Editing a minibinder against an E2 ubiquitin-conjugating enzyme

Target, a eukaryotic E2 ubiquitin-conjugating enzyme: MSTPARRRLIRDFKKLQQDPPSGISGAPCDNDIMKWSAVIFGPDDTAWEGGTFKLTMHFTEDYPNKPPVVKFVCRLFHPNVYADGGICLDILQNNWSPIYDIAAVLTSIQSLLCDPNPNSPANSEAARLFQENPREYHKRVQATVEASWT

Starting binder: RREERRRRRALAILEAIAWIKKILKRNARRLFREDSEDEDDDEGDEFYDAIERAQDNLREDKERKERKLEREDR

The two are predicted to dock like this:
């Protein structure tokens, strides 16, 4: 018997495939529609180009009334990404809306890569460099991109 | 040194696509087994259709990325 969350996730998966955002792929895994794997590619013509960033998404039966838990698999040097891969992003927390779907979540995270919010630091060193030393910040971003290739 | 970095990038990009393709193949195989008898389940049909489109999308994305990597190699 399908649940409302599971039916919504099937619809989200179908919508994701009908109009796939550039640089984003995601699919349910482990034979469980409530558990997803995703890849976000760094956008072309940005410091993040070439990055291949894997994520996990975990949903509950309260979806879409509650956001999924989304984490990068590997640590990123980014102002809004915690050491455990957690993401400090308002739509995954207090500003969630049931209107958001999986494509919107992943697209927002991709945009966050290139447009960090230094006023919500999950990584204080990255936030400081982003504001105070852009050249060094971009060197660290390049190292992060290369680290994603393993 | 530059050539090794380009090779690592190319491999990682194509491996990431292959990784999602593997996940999709596993889901498609599981759905087929669960529906091997007889089904009138619109939900299963909807999911299978979405997996099929996802496989097509990944094939197209792989081709685009291969062409881009080939251009960068020149």
């Amino acid at each position: 018997m399908s649940t409302p969350a599971r039916r919504r996730l099937i619809r989200d998966f179908k919508k994701l495939q009908q109009d796939p955002p550039s640089g984003i792929s995601g699919a349910p895994c482990d034979n469980d529609i409530m558990k997803w794997s995703a890849v976000i590619f760094g956008p072309d013509d940005t410091a993040w180009e070439g990055g291949t960033f894997k994520l996990t998404m975990h949903f509950t039966e309260d979806y879409p009334n509650k956001p999924p838990v989304v984490k990068f698999v590997c640590r990123l040097f980014h102002p809004n990404v915690y050491a455990d891969g957690g993401i400090c992003l308002d739509i995954l927390q207090n500003n969630w809306s049931p209107i958001y779907d999986i494509a919107a979540v992943l697209t927002s995270i991709q945009s966050l890569l290139c447009d960090p919010n230094p006023n919500s630091p999950a990584n204080s060193e990255a936030a400081r460099l982003f504001q105070e030393n852009p050249r060094e910040y971009h060197k660290r971003v390049q190292a992060t991109v290369e680290a994603s290739w393993t | 040194r530059r050539e090794e970095r380009r090779r690592r990038r190319a491999l990682a990009i194509l491996e990431a696509i292959a990784w999602i393709k593997k996940i999709l193949k596993r889901n498609a195989r599981r759905l087929f087994r669960e529906d091997s008898e007889d089904e009138d389940d619109d939900e299963g049909d909807e999911f299978y259709d979405a997996i099929e489109r996802a496989q097509d999308n990944l094939r197209e994305d792989k081709e685009r990325k291969e062409r881009k990597l080939e251009r960068e190699d020149r």

Every structure and outcome here comes from computational prediction, and none from a laboratory measurement.

1. I23E increases predicted affinity. In the binder's first helix, isoleucine rests against target C29. Glutamate keeps that contact and adds a hydrogen bond to the backbone of target D30, which may outweigh the nearby like charge. Binder E15 also gains a salt bridge with target K54. This variant becomes the running best.

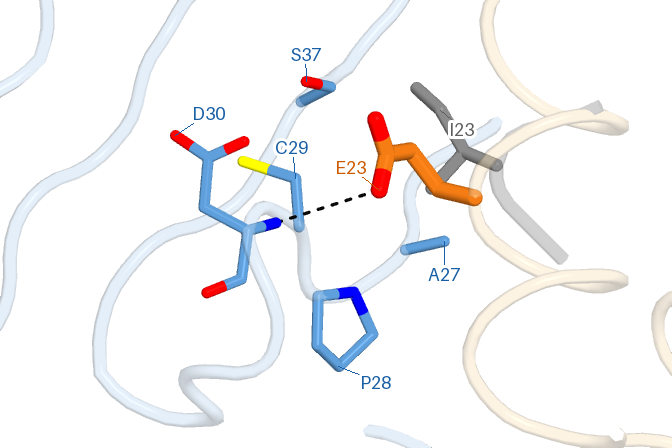
I23E beside target P28, C29 and D30, with the old side chain gray, the new one orange and target residues blue. Dashes in these pictures mark polar contacts in a single prediction; the text follows the consensus of the predictions, so the two can differ.

2. With R5E, L24V and E43D, predicted binding is much weaker. The variant cannot be placed reliably, so only the old contacts offer clues. Binder R5 pairs with target E146 and lies against W149, and a glutamate there could repel E146. The other edits shorten side chains that reach target A27 (from L24) and S2, R7 and I10 (from E43). Their separate effects are unknown.

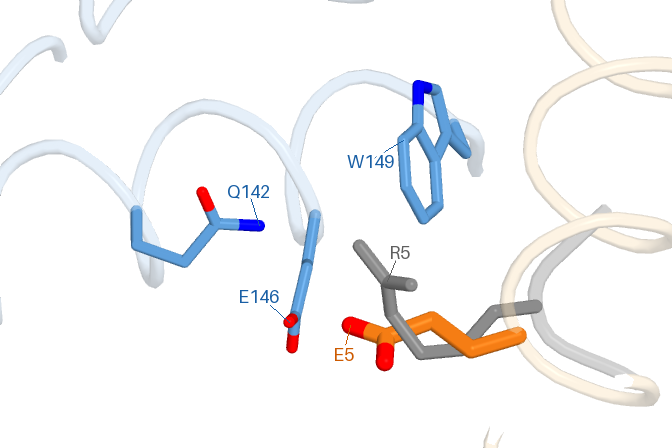
R5E near target Q142, E146 and W149.

3. E34R leaves predicted affinity about unchanged. Neither side chain touches the target consistently, which probably explains why reversing the charge matters so little. The edit is not kept.

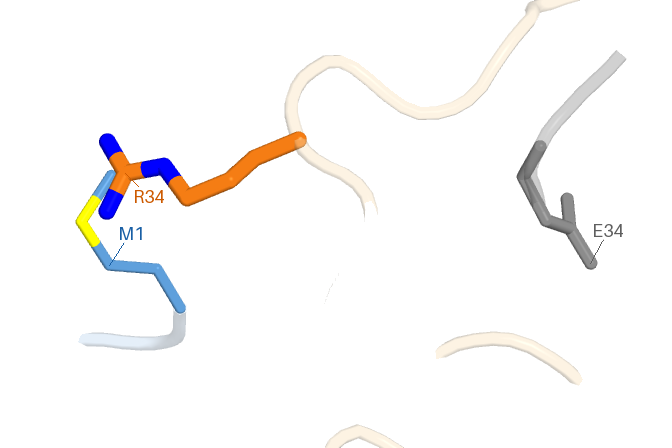
E34R near target M1, with the old binder laid onto the new pose.

4. The variant with E34R, F47L and A54F ranks far lower. In the second helix, binder F47 spans target I10, F13, P28 and I33, whereas leucine reaches only F13. The bulkier F54 adds contact with target A27, but binder E23 loses its backbone hydrogen bond. Since E34R alone is neutral, suspicion falls on the other edits.

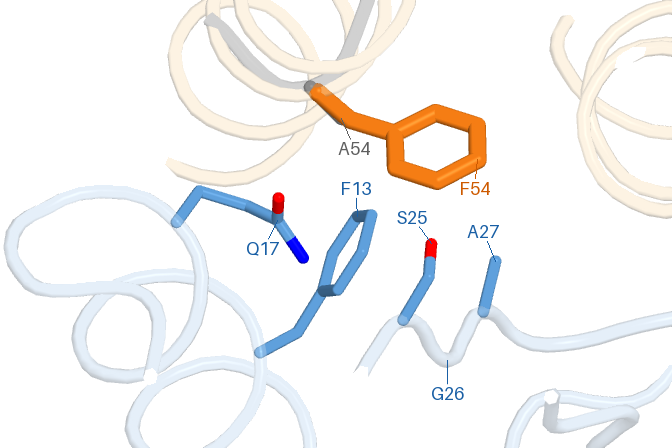
A54F among target F13, Q17 and A27.

5. N27D, F47L and L58I together come out far behind in the prediction, with no dependable placement. Binder N27 hydrogen-bonds to the backbone of target P28, and aspartate lacks its donor group. F47L again removes the broad aromatic ring, while L58 only grazes target S25. Any of these edits could contribute.

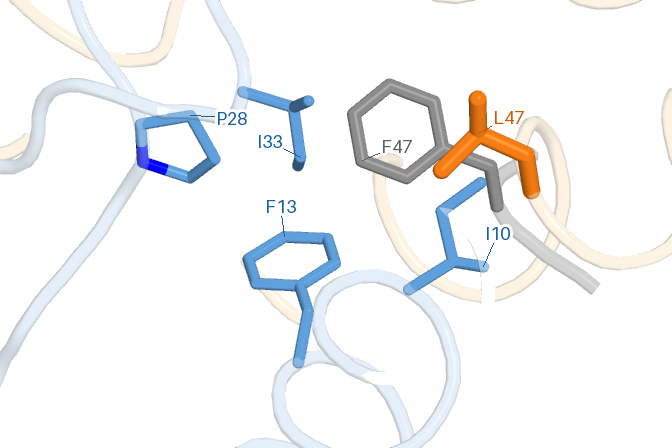
F47L beside target I10, F13, P28 and I33.

6. Predicted affinity decreases sharply with A16S, E43R and K68R, and the binding geometry becomes uncertain. Serine brings a polar group to where binder A16 meets hydrophobic target V39 and F41. E43R puts a positive charge near target R7. K68R keeps the charge that pairs with target D44 and E49 but changes its shape. The first two look chemically less suitable, though neither is tested alone.

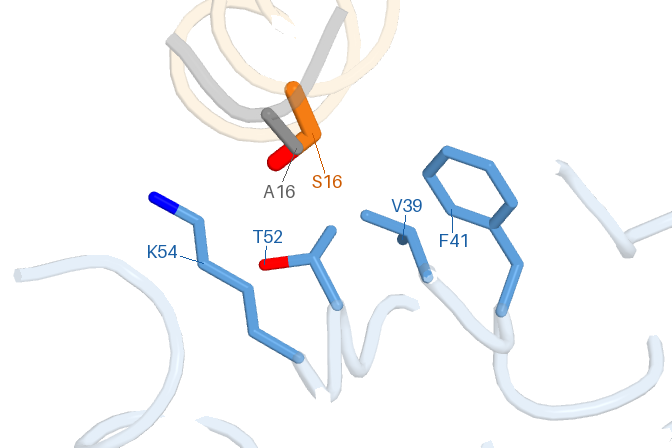
A16S near target V39 and F41.

7. Combining R9Q, E43D and I51A makes predicted binding much weaker. Glutamine still touches target W149 but loses binder R9's salt bridge to target E49 and its contact with G50. D43 keeps the hydrogen bond to target S2 but no longer reaches R7, and A51 scarcely meets target F13. The interface thins in several places, so blame cannot be assigned.

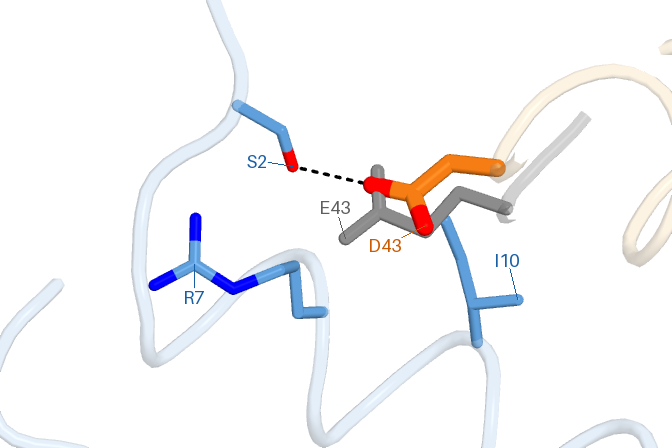
E43D beside target S2, R7 and I10.

8. R9M ranks lower than the running best. Methionine preserves the contacts with target G50 and W149 but cannot form the salt bridge with E49, and binder K68 loses its pairing with target D44. A long nonpolar chain seems to replace only part of what arginine offers.

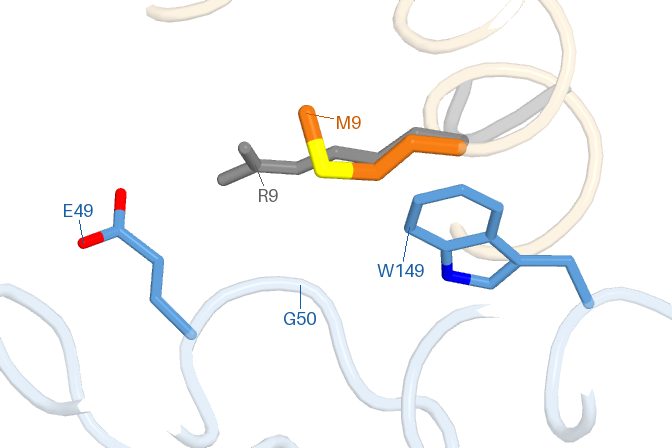
R9M beside target E49, G50 and W149.

9. R9T brings a large decrease in predicted affinity, and the model finds no convincing arrangement. Threonine is short and uncharged, so it plausibly loses both the reach to target W149 and the attraction to E49. Branching next to the backbone also suits a helix poorly.

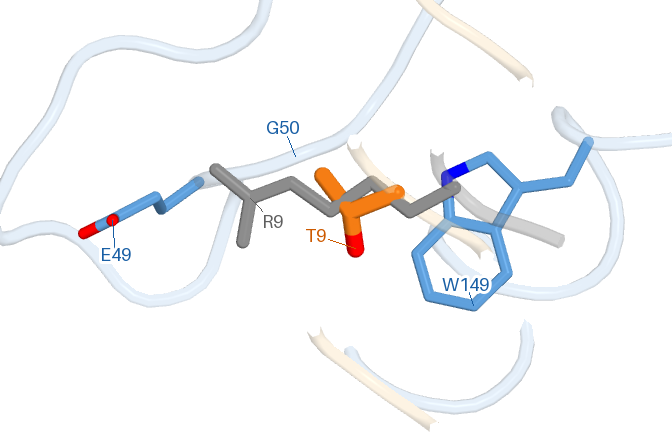
R9T near target E49, G50 and W149.

10. L58N comes out far behind in the prediction, and its position on the target is unresolved. Binder L58 makes only glancing contact with target S25, so the contacts do not explain this. Leucine may support the binder's own fold, which polar, helix-disfavoring asparagine could disturb.

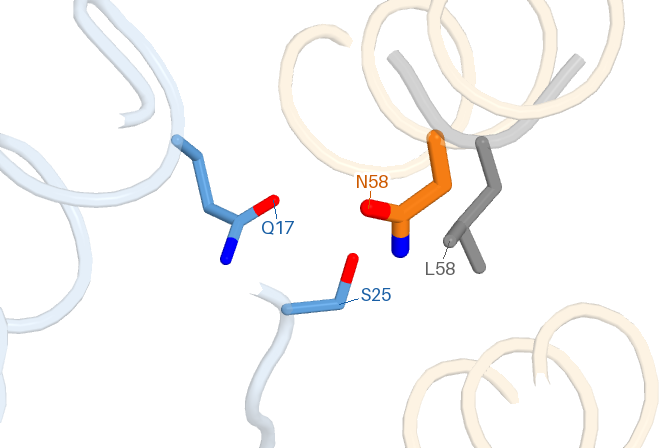
L58N near target Q17 and S25.

11. With R9K, R26T and F47E, the variant ranks far lower. Lysine keeps the charge and the contact with target W149, yet loses E49 and G50. T26 gives up a faint touch on target D30 and N31. E47 merely brushes target I10 and K14, abandoning the hydrophobic patch that phenylalanine covers. That loss is a plausible cause, although the edits are not separated.

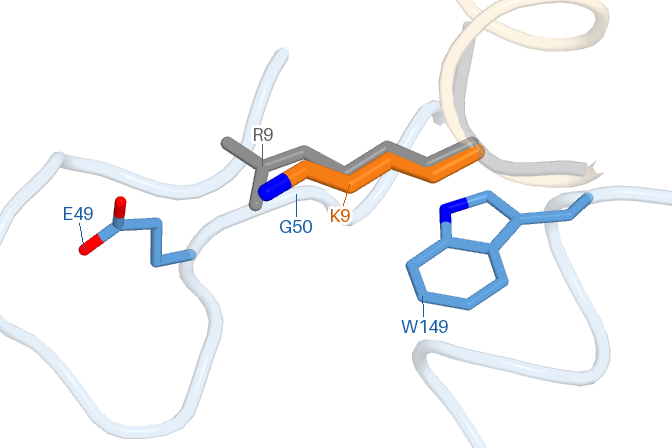
R9K beside target E49, G50 and W149.

12. Predicted binding is stronger with I17L, N27L and E46D. Binder L17 sits against target F41, which isoleucine hardly reaches. L27 trades a backbone hydrogen bond for nonpolar contact with target P28, and the shorter D46 retains the salt bridge to target K14. Better hydrophobic fit may explain the gain, but no single edit can claim it. All three join I23E in the running best.

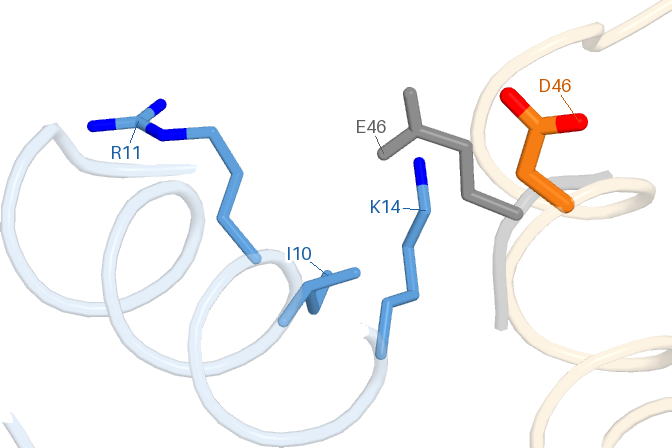
E46D beside target I10, R11 and K14.

13. I13Q, A16N and A54F greatly decrease predicted affinity, leaving no trustworthy model of the complex. In the running best, binder I13 touches target F41, A16 touches target V39, and A54 lies against target F13 and Q17. Polar groups at the first two sites, or extra bulk at the last two, could spoil this close fit.

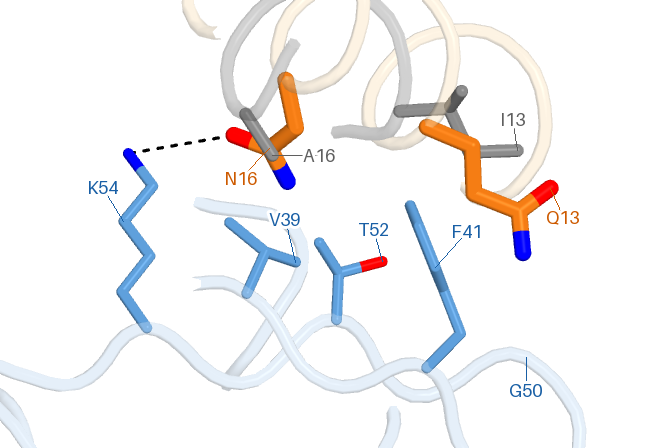
A16N and I13Q near target V39, F41 and T52.

14. E72D ranks about level with the running best. Both acids sit near the like charge of target E49, so shortening the side chain changes little. The edit is not carried forward.

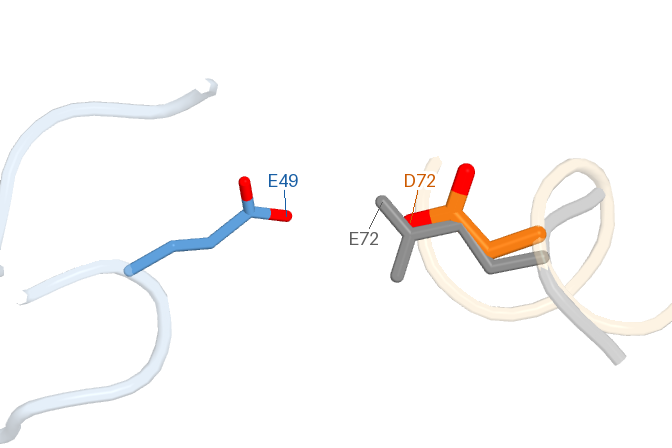
E72D near target E49.

15. I13Q alone makes no clear difference to predicted binding and is not kept. Glutamine still lies against target F41, presumably through its nonpolar stem. This suggests that the loss in variant 13 owes more to A16N, A54F or the combination.

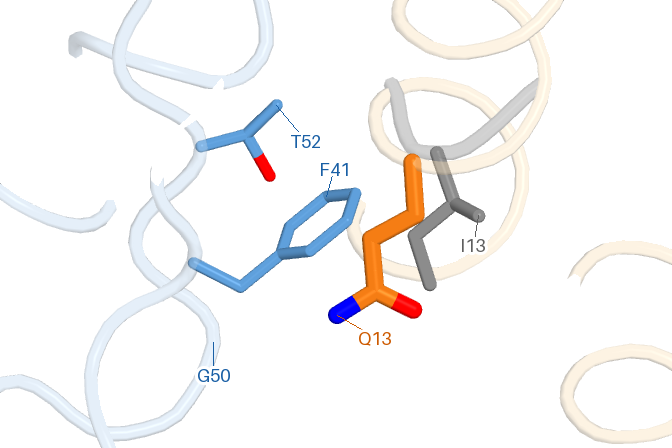
I13Q beside target F41, G50 and T52.

16. With R9V, predicted affinity decreases. Valine keeps the contacts with target G50 and W149, but binder R8 loses its hydrogen bond to the backbone of target E146. R9 has no salt bridge to target E49 in the current running best, so that bridge cannot be its whole value. Arginine's length and helix preference may also help seat this segment.

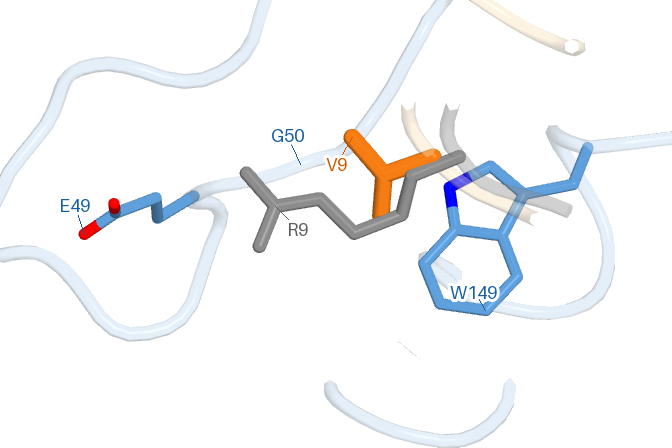
R9V beside target E49, G50 and W149.

17. The edits E15I, L24I and L58Y rank far lower together, without a reliable docking position. Isoleucine cannot continue binder E15's salt bridge to target K54. L24I reshapes a side chain that meets target F13 and A27, and L58Y adds bulk near target S25. Which matters most remains open.

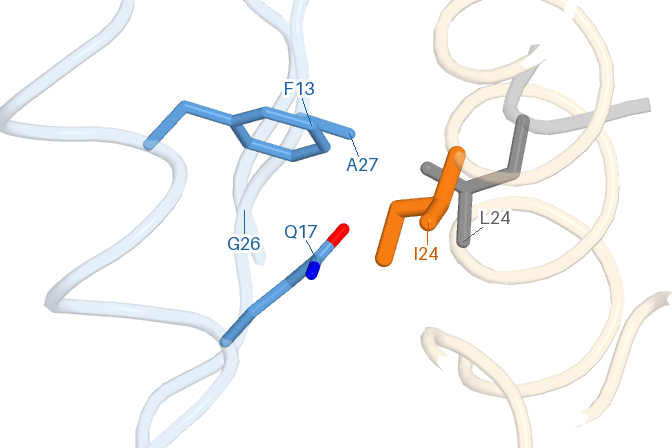
L24I near target F13, G26 and A27.

18. A12W makes predicted binding much weaker, and no well-defined complex emerges. Binder A12 fits its small methyl group against target W149. Tryptophan probably finds no room there and pushes the helix away.

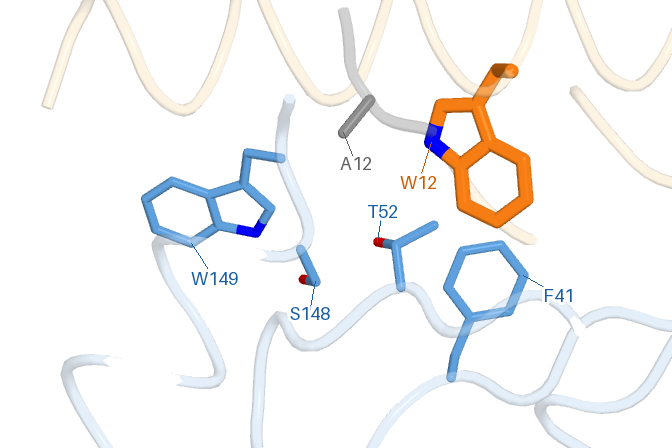
A12W near target F41 and W149, with the variant laid onto the earlier design's pose.

The overall best is variant 12, carrying I17L, I23E, N27L and E46D. It ranks far higher than the start, with a confidently predicted interface.

Final binder: RREERRRRRALAILEALAWIKKELKRLARRLFREDSEDEDDDEGDDFYDAIERAQDNLREDKERKERKLEREDR

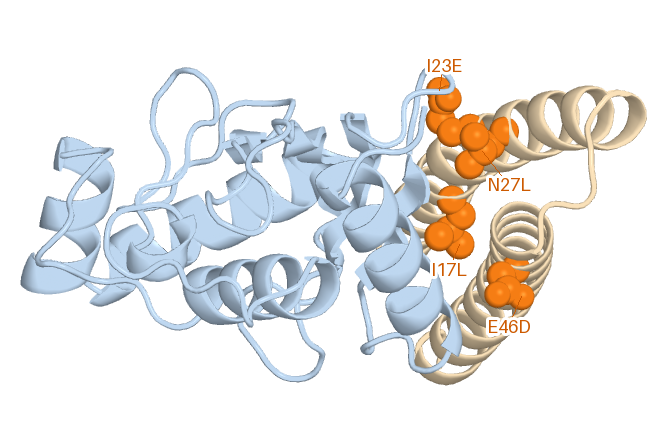
The final complex, with the target pale blue, the binder pale orange and side chains that differ from the start as orange spheres.

Against this target, the predictions favor hydrophobic contact bordered by matching charges. Around target W149, they prefer a small residue at binder position 12 and arginine at 9, with binder R5 pairing with target E146. Binder A16, L17, W19 and I20 cover the target strand bearing S37, V39 and F41, while position 13 accepts isoleucine or glutamine. Binder F47 lies across target I10, F13 and I33, and L24, A50, I51 and A54 also surround F13. The evidence for aromatic F47 and for small residues at 16 and 54 comes only from combined edits.

At the edges, the favored design has binder E23 at the backbone of target D30, L27 against target P28, and acids at 15 and 46 facing target K54 and K14. Binder positions 34 and 72 tolerate the changes tried. The predictions argue against bulk at 12, replacing R9, and asparagine at 58, even though that position has little contact with the target.